Researcher: What stands out on this target is a glutamate on a helix with a methionine on either side: one negative charge in a greasy patch. The target is a bacterial ferrous iron transporter FeoA-like domain-containing protein, and the binder is an antibody Fv. I number each chain sequentially.

Target: MSKLSQLAVGQEAVIASIDATNVAAVRLMEMGMTPGCSVKMIGSAPFGDPLEVEIRGYHLSLRKTEADLVELVS

Starting binder, HC then LC: VH: EVQLVESGGGVVQPGGSLRLSCVASGFTSPVDVTNWVRQAPGKGLEWVAFVVSIGNIKYYAESVRGRFTISRDDSKNTVFLQMDSLRPEDTAIYYCAKREPPPPGGSASVPLGHWGQGTLVTVSS VL: QSALTQPASVSGSPGQSITISCTGTTSDVGYVFYVSWYQQHPGKAPKAIIFDVSKRPSGISNRFSGSKFGNTASLTISGLQAEDEADYYCAASTDDRPALFGGGTKVTVL

Predicted complex (target, then binder):
């Protein structure tokens, strides 16, 4: 299973699952990051943090440690 | 036009119970999260608990874990906070609050923009 | 043990600028990254005035501005007015709660 933090810039994937045992995952789900949604890696700030992704037609800025909570299909 | 209305506050003795309600209207989101935030008289804001519509995920502040239970009734667009084993330090105004839905094509980093008026809970002998 | 430290009070005269600080502990480094600010008048619910460090919700005056340096976020109120007299809270997410609030700052307009 690949993690969202490992998705290359410009690539899309489908979210398989999110680690809901971590409170930070709730912020992501609150912003619409849910299983079955497509996500696209837009880029990252210097030093790789934060990341910016596109989901549901909008951009979400998240830390690499938050992106590690998100598992991708494929 | 999001509106949140709390109810169920009152005066109880230590060890007693109360059930608070938060009725929401005008809110539409694929993921619905309701927070409870309390404020003791003359004090600051303290996050208490939340519940997430997807997966019925619930989280509690350590100060209330094991004594408070949050739940949802989606058919009535209502969130409840069951408060058991109440202590004098639980005396506070209890607010329910929700974040703004993310705007299309914009940043998803949004504040707790929707708050109810609060309901007062007083725990005293 | 996470905490956000704010001054207890700040005062200024009409037309002045004031700044309120919000500092996380070492264990909170990085949580100030997404800080938000809330204004609360007596007897009223809190109102969001700044989010994502420096962004304003619709309808919030540009007299309110936010910034961050290191582990400290700041709220600046320029052109201070009587209606700005209120309590102000910073908030950030932590590992164990979605909103950790600072202790609050009472702003007095002289």
């Amino acid at each position: 299973m690949s993690k969202l933090s490992q998705l290359a810039v410009g690539q899309e994937a489908v979210i398989a699952s999110i680690d809901a045992t971590n409170v930070a995952a709730v912020r992501l789900m609150e912003m619409g990051m849910t299983p079955g949604c497509s996500v696209k890696m837009i880029g990252s700030a210097p030093f790789g943090d934060p990341l910016e992704v596109e989901i549901r037609g909008y951009h979400l800025s998240l830390r690499k440690t938050e992106a590690d909570l998100v598992e991708l299909v494929s | 036009e999001v509106q949140l209305v709390e109810s169920g506050g009152g005066v109880v003795q230590p060890g007693g119970s109360l059930r608070l309600s938060c009725v929401a209207s005008g809110f539409t989101s694929p993921v619905d999260v309701t927070n409870w935030v309390r404020q003791a008289p003359g004090k600051g804001l303290e996050w208490v608990a939340f519940v997430v519509s997807i997966g019925n995920i619930k989280y509690y502040a350590e100060s209330v874990r094991g004594r408070f239970t949050i739940s949802r009734d989606d058919s009535k667009n209502t969130v409840f906070l069951q408060m058991d084993s109440l202590r004098p330090e639980d005396t506070a105004i209890y607010y329910c609050a929700k974040r703004e839905p993310p705007p299309p094509g914009g940043s998803a980093s949004v504040p707790l923009g929707h708050w109810g008026q609060g309901t007062l809970v007083t725990v005293s002998s | 043990q996470s905490a956000l430290t704010q001054p207890a009070s700040v005062s200024g005269s009409p037309g002045q600028s004031i700044t309120i600080s919000c500092t996380g502990t070492t264990s909170d480094v990085g949580y100030v990254f997404y800080v938000s600010w809330y204004q609360q008048h007596p007897g009223k619910a809190p109102k969001a005035i700044i989010f994502d460090v420096s962004k304003r919700p619709s309808g919030i005056s540009n007299r309110f501005s936010g910034s961050k340096f290191g582990n400290t976020a700041s709220l600046t109120i320029s052109g201070l007015q009587a209606e700005d007299e209120a309590d102000y809270y910073c908030a950030a997410s932590t590992d164990d709660r979605p909103a950790l609030f600072g202790g609050g700052t009472k702003v007095t307009v002289l």

How does the binder meet that glutamate?

Modeller: It is target E30, between M29 and M31. In the starting model, HC R99 in CDR-H3 forms a salt bridge with it, while HC V31 and V33 pack nearby. HC Y59 reaches the backbone of target A20 and N22, and LC Y34 sits on target R27. Everything here, structure and outcome alike, is computed; none of these binders has been made or tested.

Researcher: Would HC R99H + V110I bind more tightly or more loosely than the current lead, the starting binder?

Modeller: Far more loosely, by prediction, so the lead stays. R99 pairs with target E30, and V110, also in CDR-H3, packs on target M31. The model finds no dependable placement for the variant, so there are no new contacts to read. Histidine is shorter than arginine and mostly uncharged, which probably weakens the pairing with E30, but V110I may contribute too.

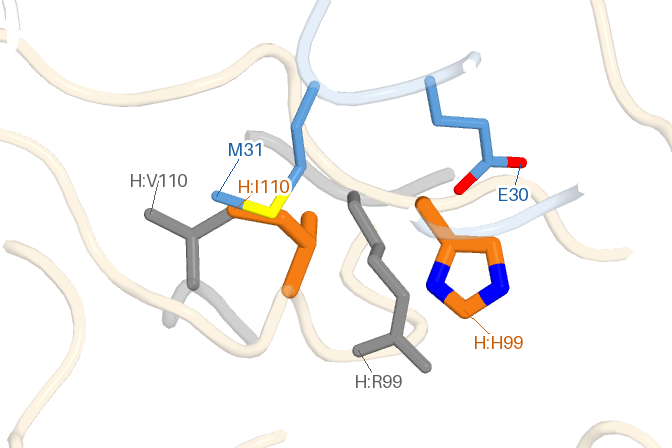
HC R99H + V110I near target E30 and M31, with the old side chains in gray, the new ones in orange and the target's residues in blue. In every panel, a dashed line is a polar contact in that particular model; only those that persist from model to model count as bonds in the text.

Researcher: Imagine the current lead with HC R99F + P104W. How would its affinity compare?

Modeller: Lower predicted affinity; the lead is unchanged. R99 again gives up its salt bridge with target E30, and P104 starts with only a light touch on target G57 and Y58. The new side chains can't be placed reliably. Phenylalanine has no charge to offer E30, a likely part of the loss, though the tryptophan arrived with it.

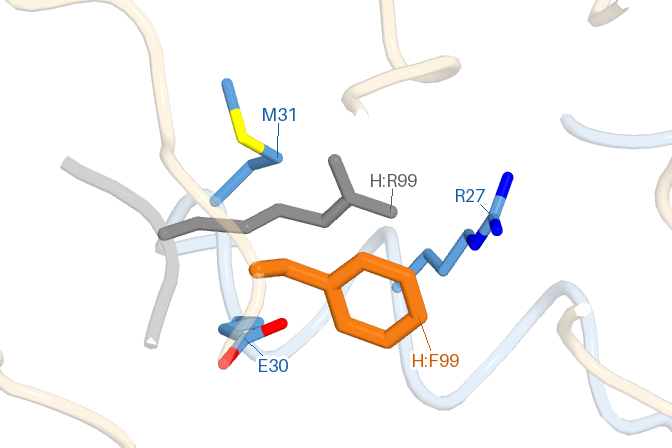
HC R99F, with target R27, E30 and M31.

Researcher: Is the binder worse after LC Y31F + Y34K?

Modeller: No, it is predicted to bind about the same, and the lead is kept. Both residues are in CDR-L1. Y34 packs on target R27 and its side chain hydrogen-bonds to the backbone of S61; K34 holds nothing steadily. F31 now packs on target D49 and P50, where Y31 only grazed R63. The whole binder shifts: HC N35 gains a hydrogen bond to target E30, while HC I54 lets go of T34. Those gains may offset the losses.

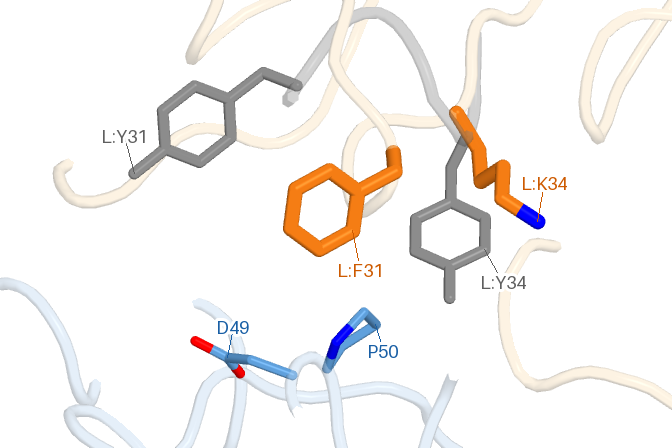
LC Y34K and Y31F, with the old binder laid onto the new pose and target D49 and P50 drawn.

Researcher: Does HC A108F + LC D95E improve or worsen binding?

Modeller: It worsens it, according to the prediction, and the lead stays. A108, in CDR-H3, packs on target M31, Y58 and L60, and its backbone bonds to that of H59. LC D95, in CDR-L3, merely brushes target V23. The variant has no trustworthy pose. Phenylalanine is much bulkier than alanine and may crowd this spot, but the pair was changed together.

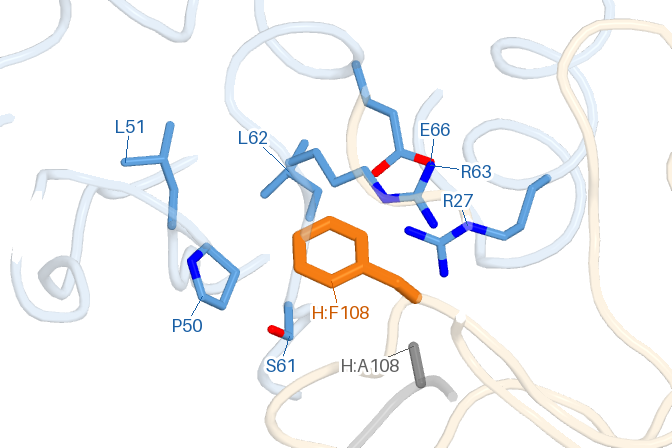
HC A108F laid onto the earlier design's pose, with target R27, P50, L51, S61, L62, R63 and E66.

Researcher: Does binding rise after HC I57R + LC Y31H?

Modeller: No, it is expected to fall, so neither mutation is carried forward. I57, in CDR-H2, packs on target M29; LC Y31 lies lightly against R63. No firm contacts can be assigned to the replacements. Arginine puts a charge where a greasy side chain met a methionine, a plausible cause, though histidine's share is unknown.

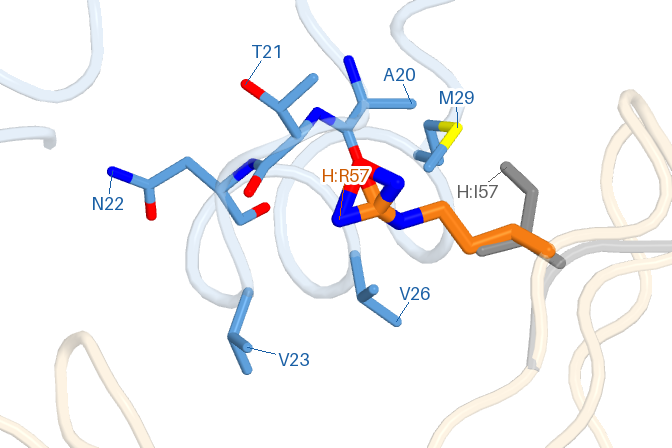
HC I57R, with target A20, T21, N22, V23, V26 and M29.

Researcher: Is HC P30D alone a better binder than the current lead?

Modeller: No, the two are predicted to be on par, and the lead keeps P30. That CDR-H1 proline packs on target R56; D30 makes no lasting contact with the target. The pose moves, so that HC V31 covers R56 and LC S93 meets R27, while HC V110 leaves M31. An aspartate could in principle pair with R56, but in this model it does not.

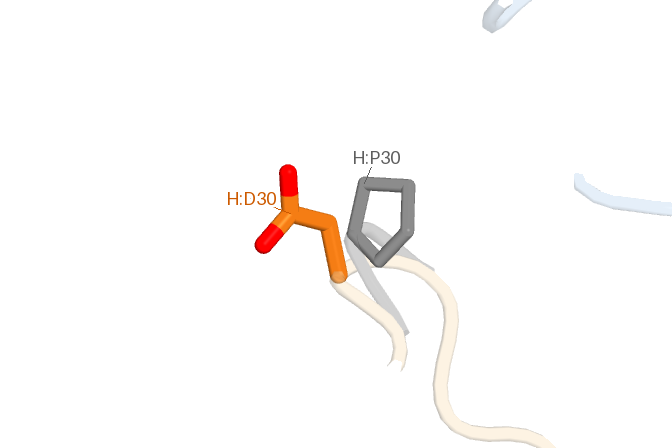
HC P30D, with the old binder laid onto the new pose and no target residue close enough to be drawn.

Researcher: Would HC S53N + A108D bind more tightly or more loosely?

Modeller: More tightly, by prediction, and this design becomes the current lead. A108 gives up its packing on target M31, Y58 and L60. D108 instead hydrogen-bonds through its side chain to the backbone of S61, and through its own backbone to R27. HC Y59 also gains a bond to the backbone of V23, though P30 loses R56. The polar contacts at D108 probably help; residue 53 touches nothing steadily before or after, but the pair isn't separated.

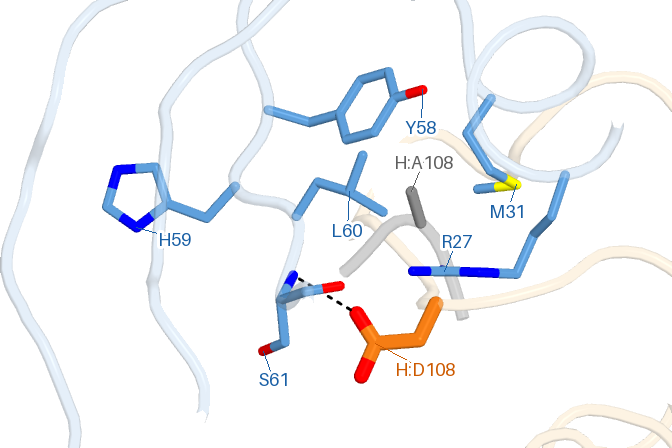
HC A108D, with target R27, M31, Y58, H59, L60 and S61.

Researcher: Take that lead and add HC F50Y + D108M. How would its affinity compare?

Modeller: Lower, the model predicts, so F50 and D108 remain. M108 packs on target R27, L28 and L60 but loses both hydrogen bonds that D108 made. Y50, in CDR-H2, still packs on V26 but no longer on V23, and HC Y59 drops its bond to V23. Methionine's side chain cannot replace aspartate's charge and polarity, which may explain part of the result.

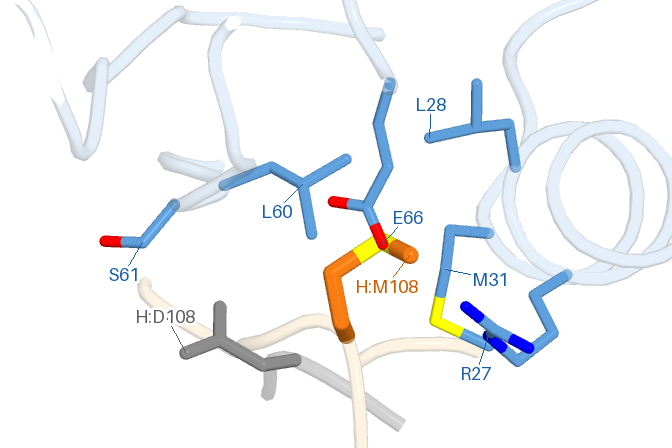
HC D108M, with target R27, L28, M31, L60, S61 and E66.

Researcher: Is the binder worse after HC F50K + I54V?

Modeller: No, it is predicted to bind better, and both mutations join the lead. F50 packs on target V23 and V26; K50 keeps V26 and adds a salt bridge with E30. V54 packs on T34 just as I54 did. Some contacts go, including V31 on M29 and Y59's bond to V23, while P30 returns to R56. The new opposite-charge pair is the likeliest gain, though I54V came along with it.

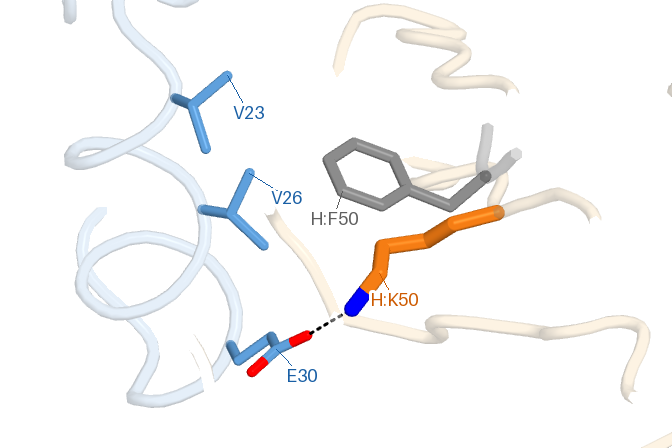
HC F50K, with target V23, V26 and E30.

Researcher: Does HC K50H + LC V32Q improve or worsen binding?

Modeller: It worsens it greatly in the prediction; K50 and V32 stay. K50 packs on target V26 and pairs with E30, whereas LC V32 has no steady contact to lose. The variant can't be positioned with any certainty. Histidine is mostly neutral, so a weaker attraction to E30 is a reasonable suspicion, but the glutamine can't be cleared.

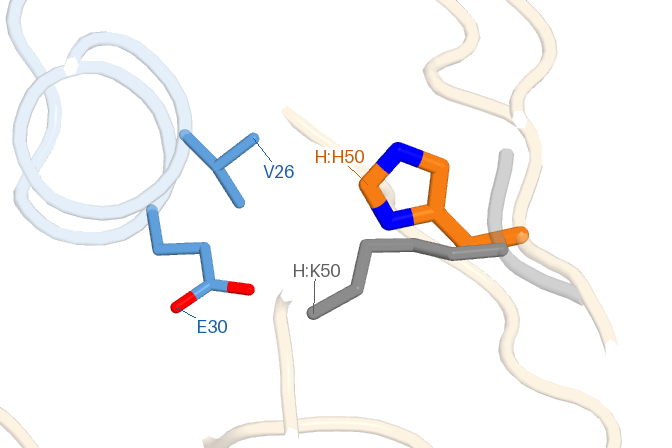
HC K50H laid onto the earlier design's pose, with target V26 and E30.

Researcher: Does binding rise after HC Y59H, on its own?

Modeller: No, it is predicted to fall, and the lead keeps its tyrosine. Y59, in CDR-H2, hydrogen-bonds through its side chain to the backbone of target A20 and packs on V26. H59 packs on V23 and V26 but has no hydrogen bond. Since nothing else changed, the loss belongs to this substitution, and the missing bond is its probable cause.

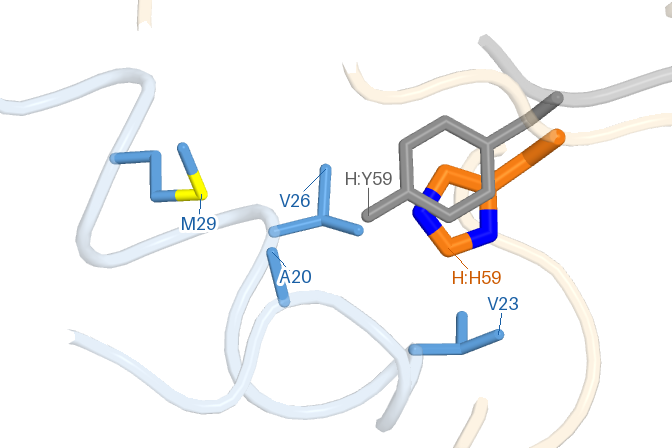
HC Y59H, with target A20, V23, V26 and M29.

Researcher: Is HC P30W + LC T94F a better binder than the current lead?

Modeller: No, it is predicted to be a much poorer one, so the lead stands. P30 packs on target R56, and LC T94 skims V23 from CDR-L3. Neither new aromatic ring has a believable position. Tryptophan is far larger than proline and may not fit, but two large residues came in at once.

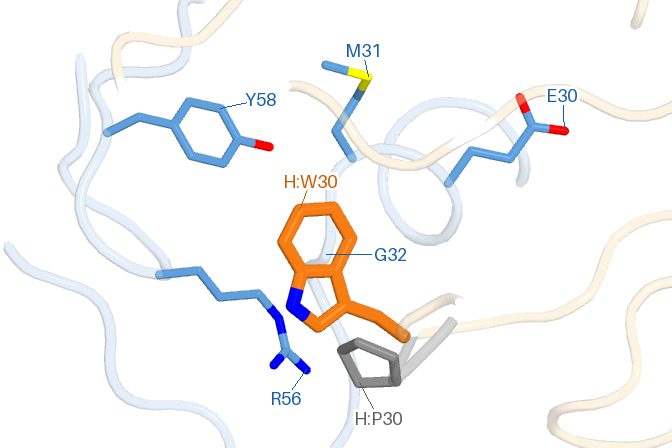
HC P30W, with target E30, M31, G32, R56 and Y58.

Researcher: Would HC S107Y + LC D96S bind more tightly or more loosely?

Modeller: Far more loosely, the prediction says; neither mutation is kept. S107, in CDR-H3, lies lightly against target M31, H59 and L60, and LC D96 against V23. The model offers no solid arrangement for the variant. Tyrosine's bulk could disturb a closely packed loop, but the contacts alone don't settle which mutation does the harm.

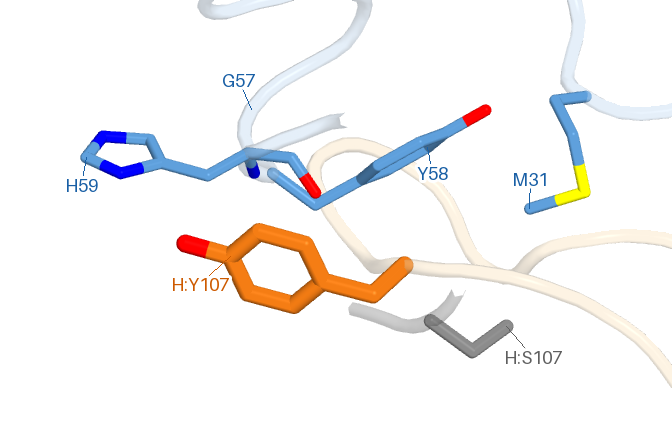
HC S107Y laid onto the earlier design's pose, with target M31, G57, Y58 and H59.

Researcher: Imagine the lead with HC I57T + LC D96N. How would its affinity compare?

Modeller: Much lower predicted affinity, leaving the lead as it was. In this lead I57 packs on target A20 as well as M29; D96 only brushes V23. The variant's contacts can't be read with confidence. Threonine is smaller and more polar than isoleucine, so it probably covers M29 less well, with D96N as a possible partner in the loss.

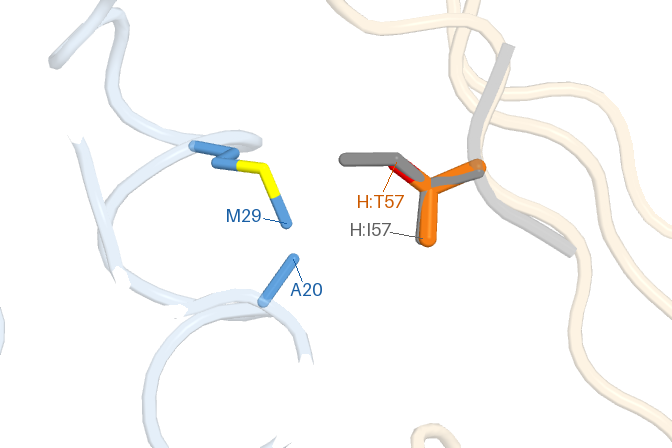
HC I57T laid onto the earlier design's pose, with target A20 and M29.

Researcher: Is the binder worse after HC P102A + LC R97L?

Modeller: Yes, it is predicted to bind far worse, and both original residues stay. P102, in CDR-H3, packs on target M31 and Y58, while LC R97 barely reaches V23. No secure pose emerges for the pair. Alanine offers less surface than proline, a possible reason, but the leucine could matter as well.

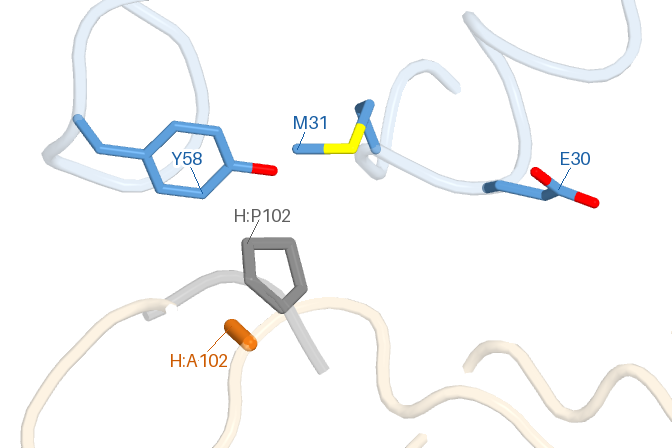
HC P102A laid onto the earlier design's pose, with target E30, M31 and Y58.

Researcher: Does HC P30D improve or worsen binding in this lead, with K50 and D108 present?

Modeller: It improves it, by prediction, and D30 joins the lead. P30 packs on target R56; D30 forms a salt bridge with it, a contact absent when the same mutation was modelled in the starting binder. HC R99 trades its salt bridge with E30 for a hydrogen bond to E30's backbone. The gain fits the new pairing of opposite charges, and no other mutation shares the credit.

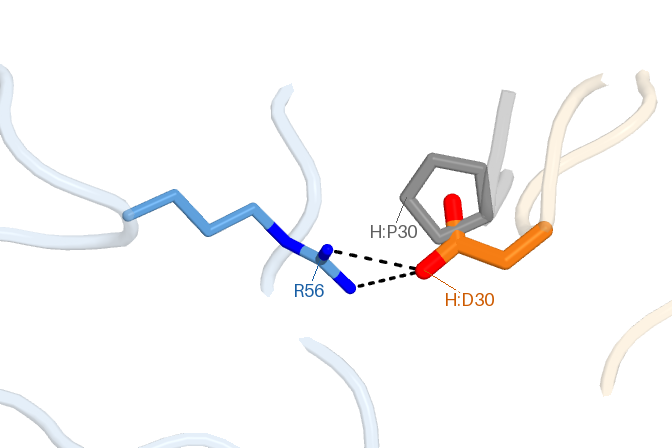
HC P30D, with target R56.

Researcher: Does binding rise after LC Y31F + R97Y?

Modeller: Yes, it is predicted to rise, and both mutations enter the lead. Y31 has no steady contact here, whereas F31 packs on target R63. Residue 97 barely touches V23 either way. The less polar ring may suit packing on R63's long side chain, but the pair leaves the credit shared.

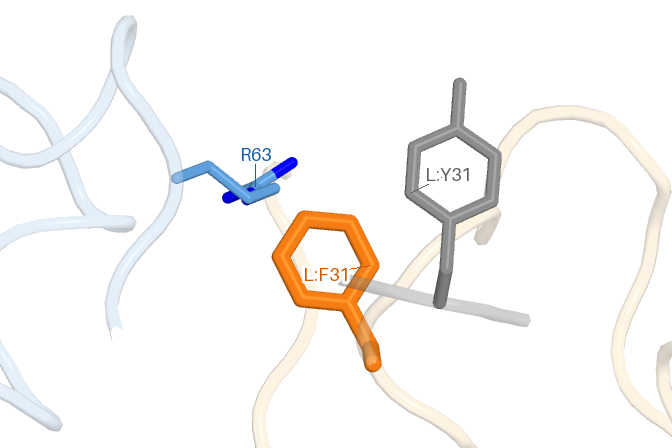
LC Y31F, with the old binder laid onto the new pose and target R63.

Researcher: Which design is best overall, then?

Modeller: This one, predicted to bind far better than the starting binder. It carries HC P30D, F50K, S53N, I54V and A108D, with LC Y31F and R97Y.

Final binder, HC then LC: VH: EVQLVESGGGVVQPGGSLRLSCVASGFTSDVDVTNWVRQAPGKGLEWVAKVVNVGNIKYYAESVRGRFTISRDDSKNTVFLQMDSLRPEDTAIYYCAKREPPPPGGSDSVPLGHWGQGTLVTVSS VL: QSALTQPASVSGSPGQSITISCTGTTSDVGFVFYVSWYQQHPGKAPKAIIFDVSKRPSGISNRFSGSKFGNTASLTISGLQAEDEADYYCAASTDDYPALFGGGTKVTVL

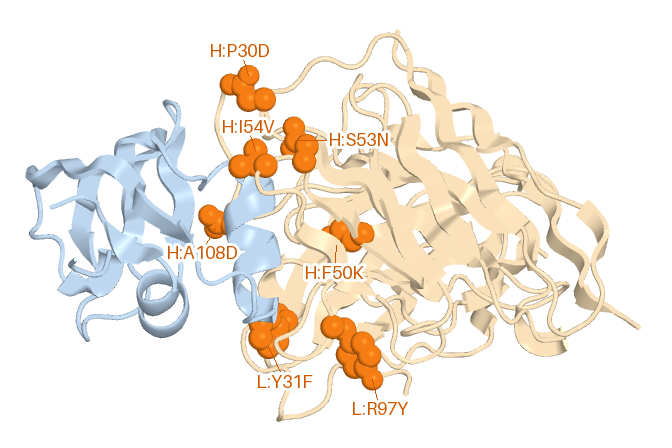
The whole final complex, with the target in pale blue, the binder in pale orange and the side chains that differ from the start as orange spheres.

Researcher: What does this target want from a binder?

Modeller: The predictions favor charges placed opposite its own. Near target E30 they favor a positive side chain at HC 50, where lysine came in with a winning pair and histidine with a losing one, and arginine at HC 99, where histidine and phenylalanine both sat in losing pairs. Facing target R56, they favor aspartate at HC 30, but only in the later lead; in the starting binder it was neutral.

At HC 108, they favor a small polar residue able to hydrogen-bond near R27 and S61. Aspartate arrived in a better design, phenylalanine and methionine in worse ones, always with a companion mutation. HC 59 should stay tyrosine, the clearest case because histidine was tried alone.

Around M29 and M31, keep greasy contacts: isoleucine at HC 57, where arginine and threonine both came in losing pairs, and proline at HC 102. On the light chain, phenylalanine at position 31 looks useful against R63, though it was neutral in one pair and favorable in another.

What to avoid is a charged or more polar residue at HC 57, a bulky one at HC 30, 107 or 108, and the loss of positive charge near E30. Most of these warnings rest on paired mutations, so single changes would be the way to firm them up.